A tryptophan, its broad ring carried on a helix, is the landmark of this site on the antibiotic biosynthesis monooxygenase from Microcystis. Near it lie a phenylalanine, several acidic side chains and a strand whose backbone is open to hydrogen bonding.

The target sequence: MIYVMAAIKANDGQREELIEAFREILPFVRAKTGCLEYGLSIHLESGLEGQAAYDENVVTIVEKWVDLDALKAHINDPQYQDWFEQVWPLMADASMQILTAID

The binder, a nanobody, starts as: QVQLVESGGGLVQPGGSLRLSCAASGFTSLLDRLNWVRQPPGKGLEWVSDILLLTDRTTYVDSVEGRFTIIRDNDKKMVYLQMTSLKTEDTAVYYCAKDNPRRRGEDFDHEGQGTQVTVSS

A model of the two together, with the target as the first chain:
């Protein structure tokens, strides 16, 4: 079981355009073999102490994959790569945490 | 911090081949691209090719497409530029660099001194 937290910072003023681009690819990614979850989120100001810094421009992709091979097959999919090549100019920065379940 | 070190340049005849090496470390962004850029004698920097480090997708300037190939070795943290069918106009100092100024209008992030490629009969 693999969890992915992909934090993608939009360029100033382009967050909604970035969100729309991700919404376009969501059905395609969710249909892939081994994709269990693939969803968009944004930071929420909860009022709870200890919350990490809020950034209104960050879109976080929360993903769940059956194994690392499924995740790699997704990243190497030419249709995903073509989409990414069109969309990355909307991004100021992006990083990814890849986690394995240990429970 | 990104660190980029080029090597592998040399003197070669037209039609020859050469493989440049870039030792590349410190990339942490999904957006990170490794660029090959060159500076011909008496000219400014020209973009040659790039690779998106997340997907290994490559692009090339038209004048080198079909002749140059980026090869990546993740285990060794190395990126290579395999050059074939070299021409005298390929003579330049070659750098590997983080950003593609053509896509962002910004200067390259390169820290190396570059590696000289000379194509001459």
């Amino acid at each position: 079981m693999i969890y992915v937290m992909a934090a993608i910072k939009a360029n100033d003023g382009q967050r909604e355009e970035l969100i729309e681009a991700f919404r376009e690819i969501l059905p395609f990614v969710r249909a892939k073999t081994g994709c269990l979850e693939y969803g968009l989120s944004i930071h929420l100001e909860s009022g709870l102490e200890g919350q990490a810094a809020y950034d209104e421009n960050v879109v976080t992709i929360v993903e769940k994959w059956v194994d690392l091979d499924a995740l790699k097959a997704h990243i190497n999919d030419p249709q995903y790569q073509d989409w990414f090549e069109q969309v990355w100019p909307l991004m100021a920065d992006a990083s990814m945490q890849i986690l394995t379940a240990i429970d | 911090q990104v660190q980029l070190v080029e090597s592998g340049g040399g003197l070669v005849q037209p039609g020859g081949s050469l493989r440049l090496s870039c030792a590349a470390s410190g990339f942490t962004s999904l957006l990170d691209r490794l660029n090959w850029v060159r500076q011909p004698p008496g000219k400014g920097l020209e973009w040659v090719s790039d690779i998106l480090l997340l997907t290994d997708r490559t692009t090339y300037v038209d004048s080198v497409e079909g002749r140059f190939t980026i090869i990546r070795d993740n285990d060794k943290k190395m990126v290579y530029l395999q050059m074939t069918s070299l021409k005298t106009e390929d003579t330049a100092v070659y750098y590997c660099a983080k950003d593609n100024p053509r896509r962002r209008g910004e200067d390259f992030d390169h820290e190396g001194q570059g590696t000289q490629v000379t194509v001459s009969s």

Numbering runs sequentially along each chain, not by an antibody scheme. All structures here are computed, and every outcome comes from comparing predicted interfaces, not from measurement.

At the start, the binder's first loop, CDR1, meets the target strand at D93 to M96. CDR2 lies against the target's helical surface from I75 to F84, and CDR3 reaches the tryptophan, W88. Each step makes its swaps in the incumbent, the best binder so far.

## Step 1: Proline and lysines

What happens with S29→P in CDR1, R57→K in CDR2 and R103→K in CDR3?

Prediction: The variant ranks worse, and the starting design stays. Binder S29 hydrogen-bonds to target D93 and the A94 backbone, R57 forms a salt bridge with target D82, and R103 only grazes target W88. Proline lacks serine's hydroxyl, which may matter, but the variant has no reliable placement to inspect.

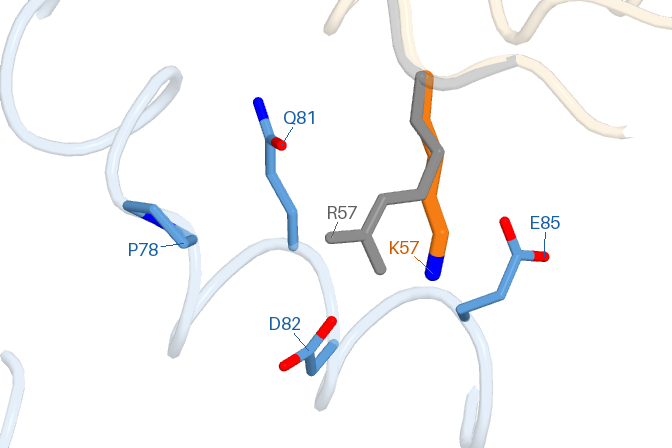
R57→K overlaid on the earlier pose, with the old side chain gray, the new one orange, and target P78, Q81, D82 and E85 blue. The close-ups each come from a single predicted structure, whose polar contacts are dashed; a bond that most other predictions lack is treated as absent in the text.

## Step 2: Positions 29 and 104

How does the binder take S29→Y with R104→V?

Prediction: It ranks worse, with an uncertain pose. Tyrosine puts a large ring where serine bonds to the target strand, while valine is probably too short to copy R104's packing against target W88. Either could be responsible.

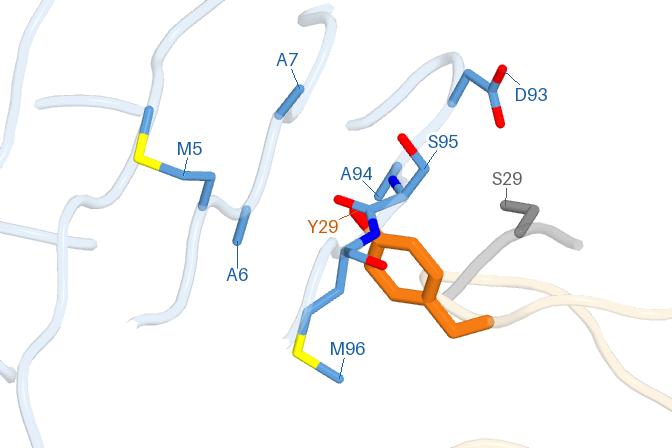
S29→Y overlaid on the earlier pose, near target M5 to A7 and D93 to M96.

## Step 3: A pair of arginines

Suppose R104→V comes with R57→S instead?

Prediction: This too ranks worse than the start. Binder R57 lies along target Q81 and pairs its charge with D82, and serine has neither that length nor that charge. The new contacts are unresolved, and the cost cannot be divided between the swaps.

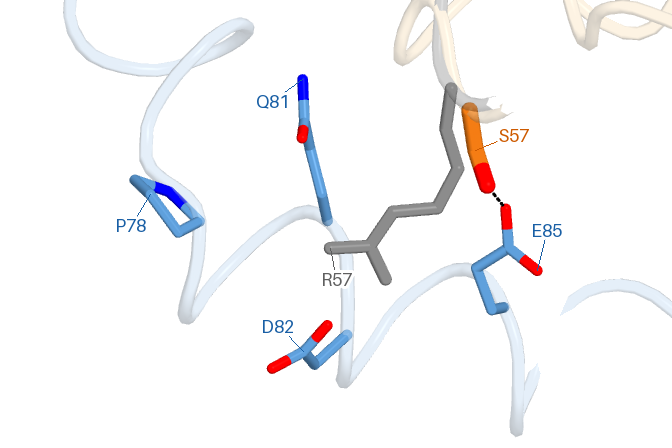
R57→S with target P78, Q81, D82 and E85.

## Step 4: CDR2 and CDR3 together

What follows from L54→Y, P101→L and D107→N?

Prediction: The design ranks far better and becomes the incumbent, carrying all three swaps forward. Binder L54 touches target I75 and F84. Tyrosine keeps that packing, extends it to target Y80 and M96, and hydrogen-bonds to Y80. A ring with a polar tip seems well suited to this largely hydrophobic patch.

Binder positions 101 and 107 make no lasting target contact before or after, though removing a proline could reshape CDR3. Binder R102 now rests on target W88, which R33 leaves. Y54 is the most visible explanation, but the gain belongs to the set.

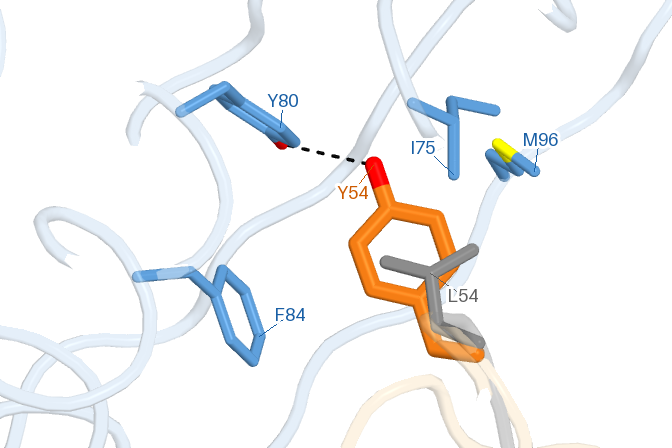
L54→Y among target I75, Y80, F84 and M96.

## Step 5: Rings at 29 and 102

Where do S29→H and R102→Y put the design?

Prediction: It ranks far worse than the new incumbent. Histidine merely brushes target D93 and A94, without serine's hydrogen bonds, and neighbouring binder L30 loses its backbone bond to target A94 and its packing on S95. The larger residue may be easing the loop off the strand. Meanwhile, binder Y102 fails to keep arginine's contact with target W88.

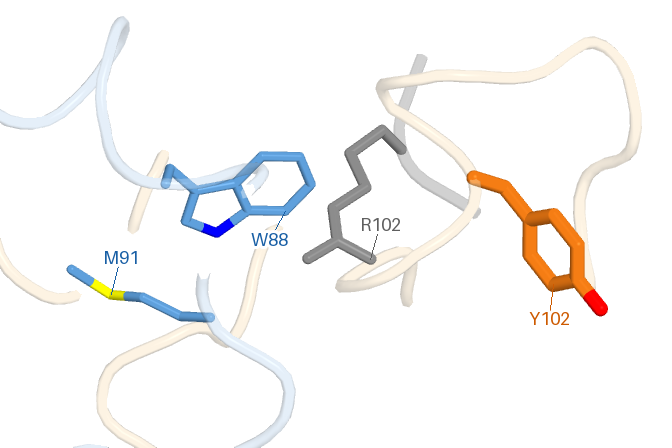
R102→Y beside target W88 and M91.

## Step 6: A swap in each loop

What about L30→I, R57→D and R102→T?

Prediction: Far worse is how this ranks, and its pose is unreliable. Binder L30 pairs backbone to backbone with target A94 and packs along A94 to M96. Isoleucine branches closer to the backbone and might disturb that fit. Aspartate would face the like charge of target D82, and threonine may fall short of W88.

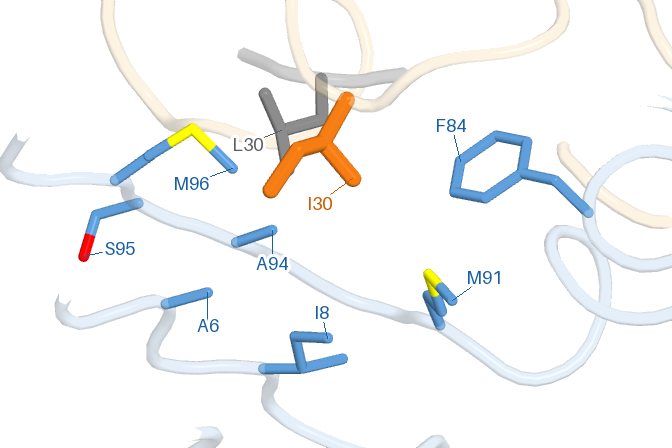
L30→I with target I8, F84, M91 and A94 to M96.

## Step 7: Trading polarity in CDR1

What if S29→L is paired with L31→N?

Prediction: The pair ranks far worse. Binder L29 packs against target D93 and A94, but its side chain cannot hydrogen-bond. Binder L31 nestles among target F84, M91, D93 and A94, whereas asparagine keeps only M91, bonding to its backbone. At target W88, binder R33 replaces R102. The new bond apparently does not repay what is lost.

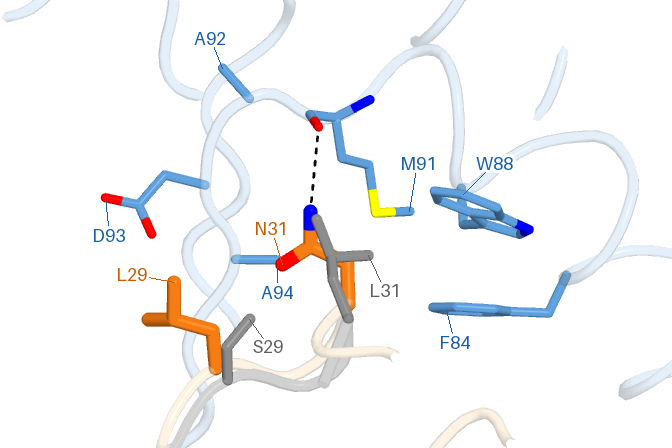
L31→N and S29→L facing target F84, W88 and M91 to A94.

## Step 8: Replacing hydroxyls

How do S29→K, Y54→F and T55→I fare?

Prediction: Together they rank worse. Lysine trades serine's hydrogen bonds for a salt bridge to target D93. Phenylalanine preserves tyrosine's packing but drops the bond to target Y80. Isoleucine retains threonine's contacts with target Q81 and adds F84 and E85. The lost hydrogen bonds may outweigh these additions, though no swap is tested alone.

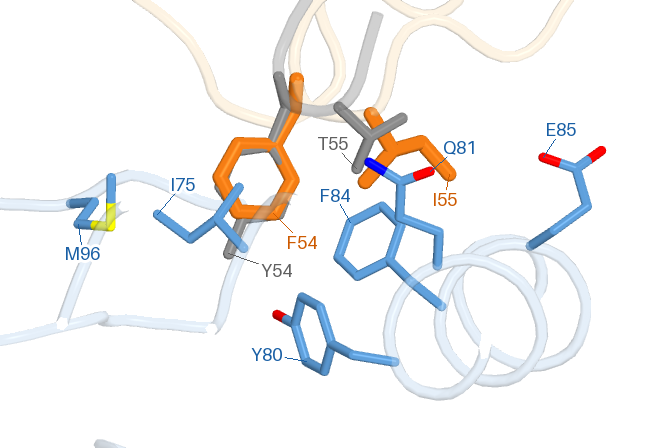
Y54→F and T55→I with target I75, Y80, Q81, F84, E85 and M96.

## Step 9: Positions 30 and 54

What do L30→D and Y54→Q do?

Prediction: The result ranks far worse and cannot be placed with confidence. In the incumbent, L30 and Y54 both lean on target M96. Aspartate and glutamine are costly to pull out of water and probably cover that nonpolar surface poorly.

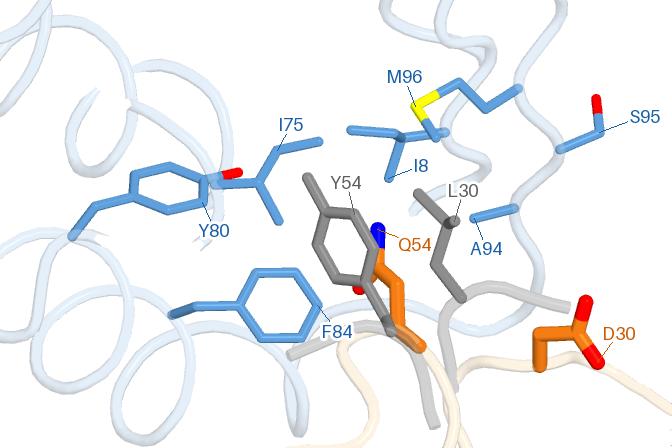
Y54→Q and L30→D near target I75, Y80, F84 and A94 to M96.

## Step 10: Within CDR2

And L53→M with D56→S?

Prediction: This ranks better, so both swaps join the incumbent. Neither position touches the target steadily, before or after, and the contacts do not explain the gain. Removing a negative charge from a loop near target D82 and E85 might help, as might a subtle change in loop shape.

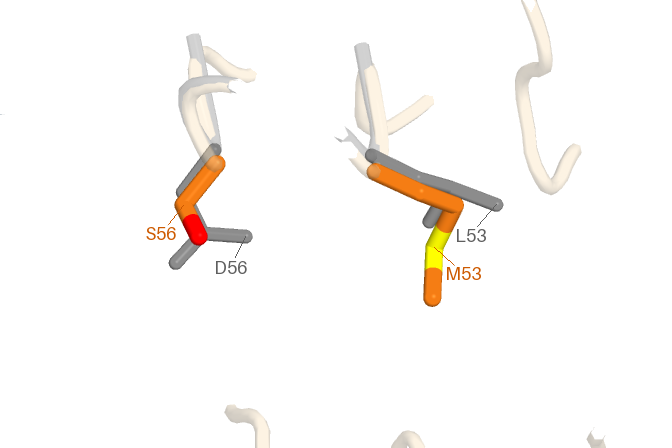
L53→M and D56→S, with no target residue close enough to draw.

## Step 11: Positions 52, 102 and 107

What comes of L52→N, R102→V and N107→Y?

Prediction: The combination ranks worse. In the current incumbent, R102 lies against target W88 and hydrogen-bonds to the P89 backbone. Valine does neither, and binder L101 also loses the contact it now has with W88. Binder N52 exchanges leucine's packing on target F84 for a bond to E85, while position 107 stays out of steady contact.

Elsewhere, binder L31 leaves target F84 and binder S29 loses its bond to target D93. Gains, including a salt bridge from binder R33 to target E85, seem too small to compensate.

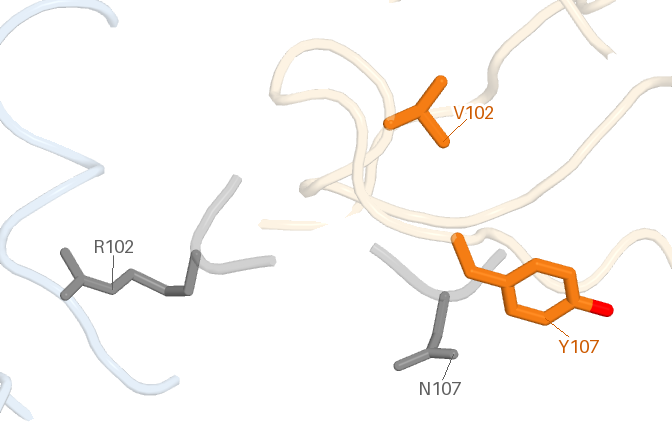
R102→V and N107→Y, with the old binder overlaid on the new pose and no target residue near enough to draw.

## Step 12: An isomer and a charge reversal

How does L30→I do alongside R102→E?

Prediction: It ranks far worse, leaving no trustworthy pose. Isoleucine is as hydrophobic as leucine, so any cost at the target strand would likely come from shape. Glutamate cannot donate arginine's hydrogen bond to target P89, and a negative charge is a poor partner for the face of W88.

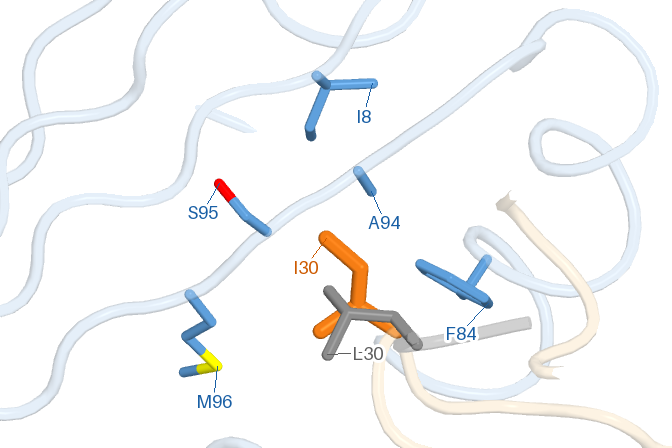
L30→I beside target I8, F84 and A94 to M96.

## Step 13: Threonine and proline

What should we expect from L30→T and R102→P?

Prediction: These rank far worse. Binder T30 touches only target A94, losing the backbone pairing and the packing on S95 and M96. Binder P102 meets target P89 without a hydrogen bond, and both it and L101 are off target W88. Binder R33 picks up target E85 and W88, but that apparently cannot offset the losses in both loops.

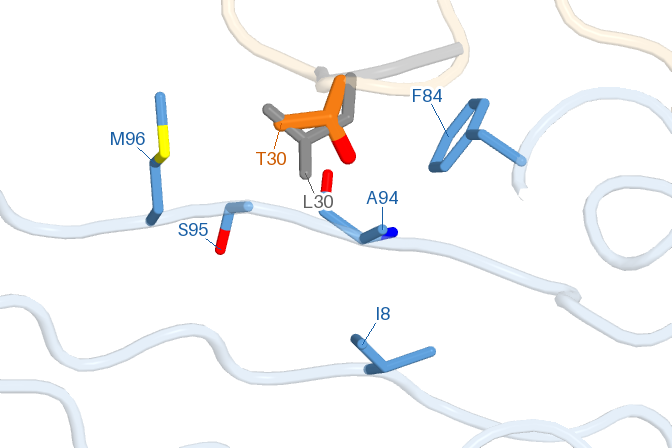
L30→T with target I8, F84 and A94 to M96.

## Step 14: Positions 29 and 55

Which way does S29→Y with T55→N move the ranking?

Prediction: The design ranks far worse, and its placement is doubtful. Tyrosine may crowd the spot where binder S29 bonds to target D93 and A94. Binder T55 packs against target Q81 and bonds to it through the backbone. Asparagine could keep such a bond, but lacks threonine's methyl group for packing.

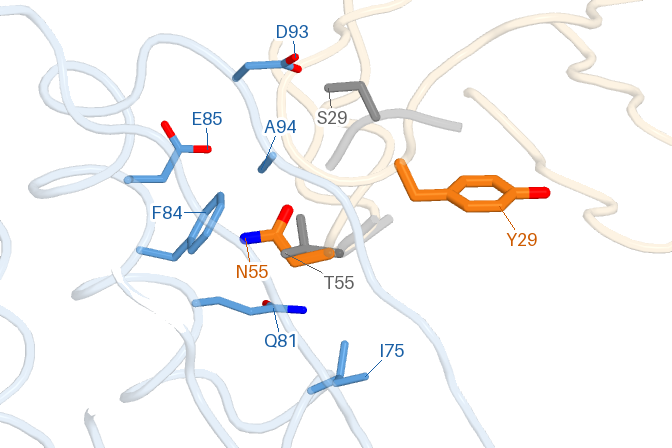
T55→N and S29→Y with target Q81, F84, E85, D93 and A94.

## Step 15: Changing the charge

What is the effect of R57→G plus R102→E?

Prediction: The variant ranks far worse. Glycine leaves no side chain to reach target Q81 or D82, and glutamate reverses the charge beside W88. Losing arginines plausibly hurts at an acidic site, although the pose is too uncertain to confirm it.

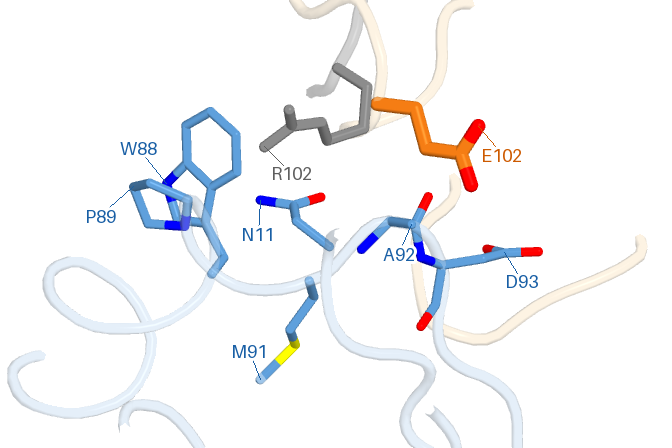
R102→E overlaid on the earlier pose, near target N11, W88, P89 and M91 to D93.

## Step 16: Positions 31 and 54

How about L31→D and Y54→H?

Prediction: They rank far worse, with no dependable arrangement on the target. Binder L31 sits against target F84 and D93, so aspartate would meet a nonpolar ring and another acid. Histidine, smaller and more polar than tyrosine, probably cannot span the target patch from I75 to M96.

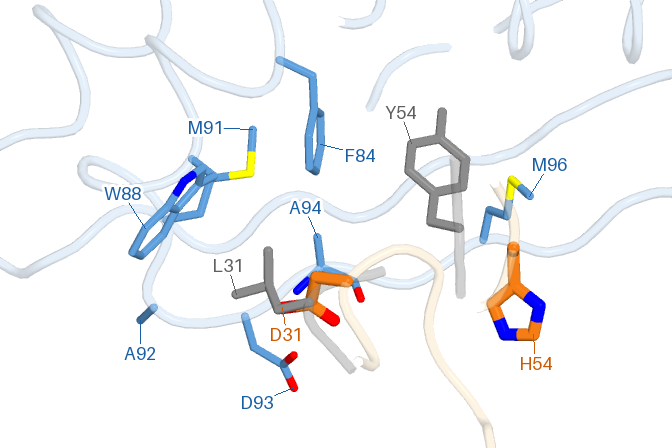
Y54→H and L31→D overlaid on the earlier pose, with target F84, W88, M91, D93 and M96.

## Step 17: Smaller side chains

What happens under L30→S, R57→P and L101→T?

Prediction: This set ranks far worse, and its contacts cannot be read reliably. The replaced leucines cover the target strand and W88, and serine and threonine offer less nonpolar surface. Proline removes the charge that pairs with target D82 and may also bend CDR2.

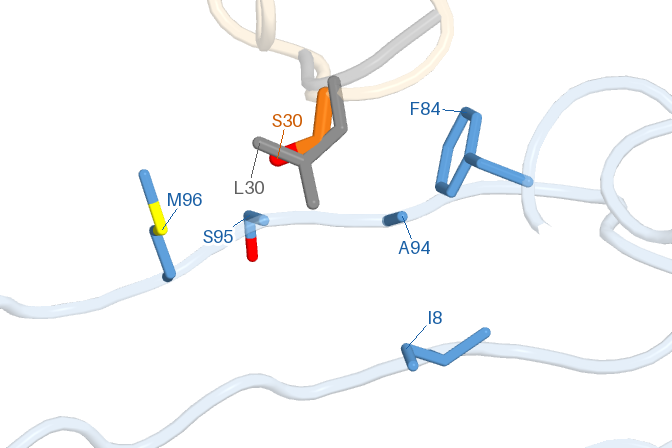
L30→S near target I8, F84 and A94 to M96.

## Step 18: A ring and an amide

Where does L31→F with T55→N land?

Prediction: It ranks far worse, so the incumbent stands. Phenylalanine keeps binder position 31 hydrophobic but may be too bulky beside target F84 and D93. With no settled pose, asparagine's effect near target Q81 is an equally possible cause.

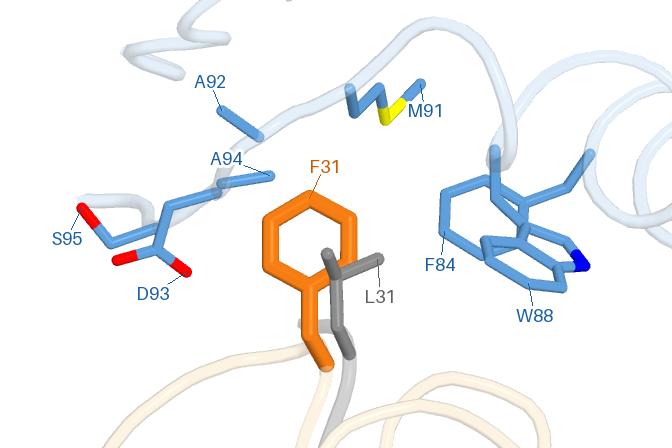
L31→F overlaid on the earlier pose, with target F84, W88 and M91 to S95.

## What the target wants

The best design is the incumbent from step 10: QVQLVESGGGLVQPGGSLRLSCAASGFTSLLDRLNWVRQPPGKGLEWVSDILMYTSRTTYVDSVEGRFTIIRDNDKKMVYLQMTSLKTEDTAVYYCAKDNLRRRGENFDHEGQGTQVTVSS

It carries L53→M, L54→Y, D56→S, P101→L and D107→N and ranks far better than the start. Its predicted interface is moderately confident, and whether it really binds is unknown.

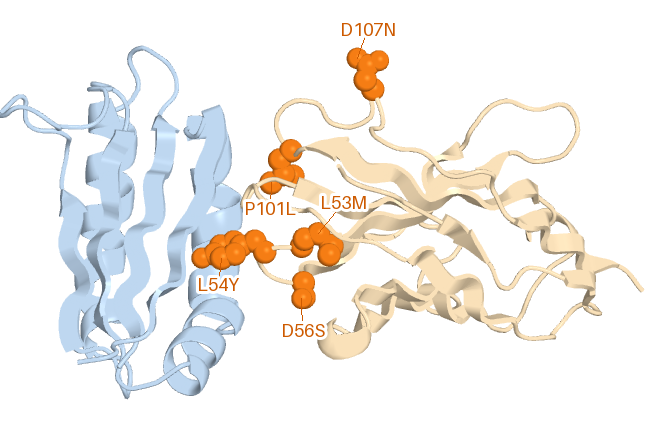
The final complex, with the target pale blue, the binder pale orange and side chains that differ from the start as orange spheres.

Along the target strand, the predictions favor a small hydrogen-bonding serine at binder position 29, facing target D93 and A94. They favor leucine at 30, pairing with the target A94 backbone and reaching M96, and leucine at 31 against target F84.

On the helical surface, they favor tyrosine at binder position 54, packed among target I75, Y80, F84 and M96 and bonded to Y80. Around it, binder L52 covers target F84, T55 meets target Q81, and R57 supplies a positive charge for target D82. In CDR3, L101 and R102 offer long side chains to target W88, with the arginine also bonding to the P89 backbone. Binder M53, S56 and N107 come with the gains but have no clear contact role.

Because the swaps always come in groups, the cautions are inferences. The predictions disfavor bulk or proline at binder position 29, polar or differently shaped replacements for L30 and L31, loss of the ring or hydroxyl at 54, and short or acidic residues at 57 and 102.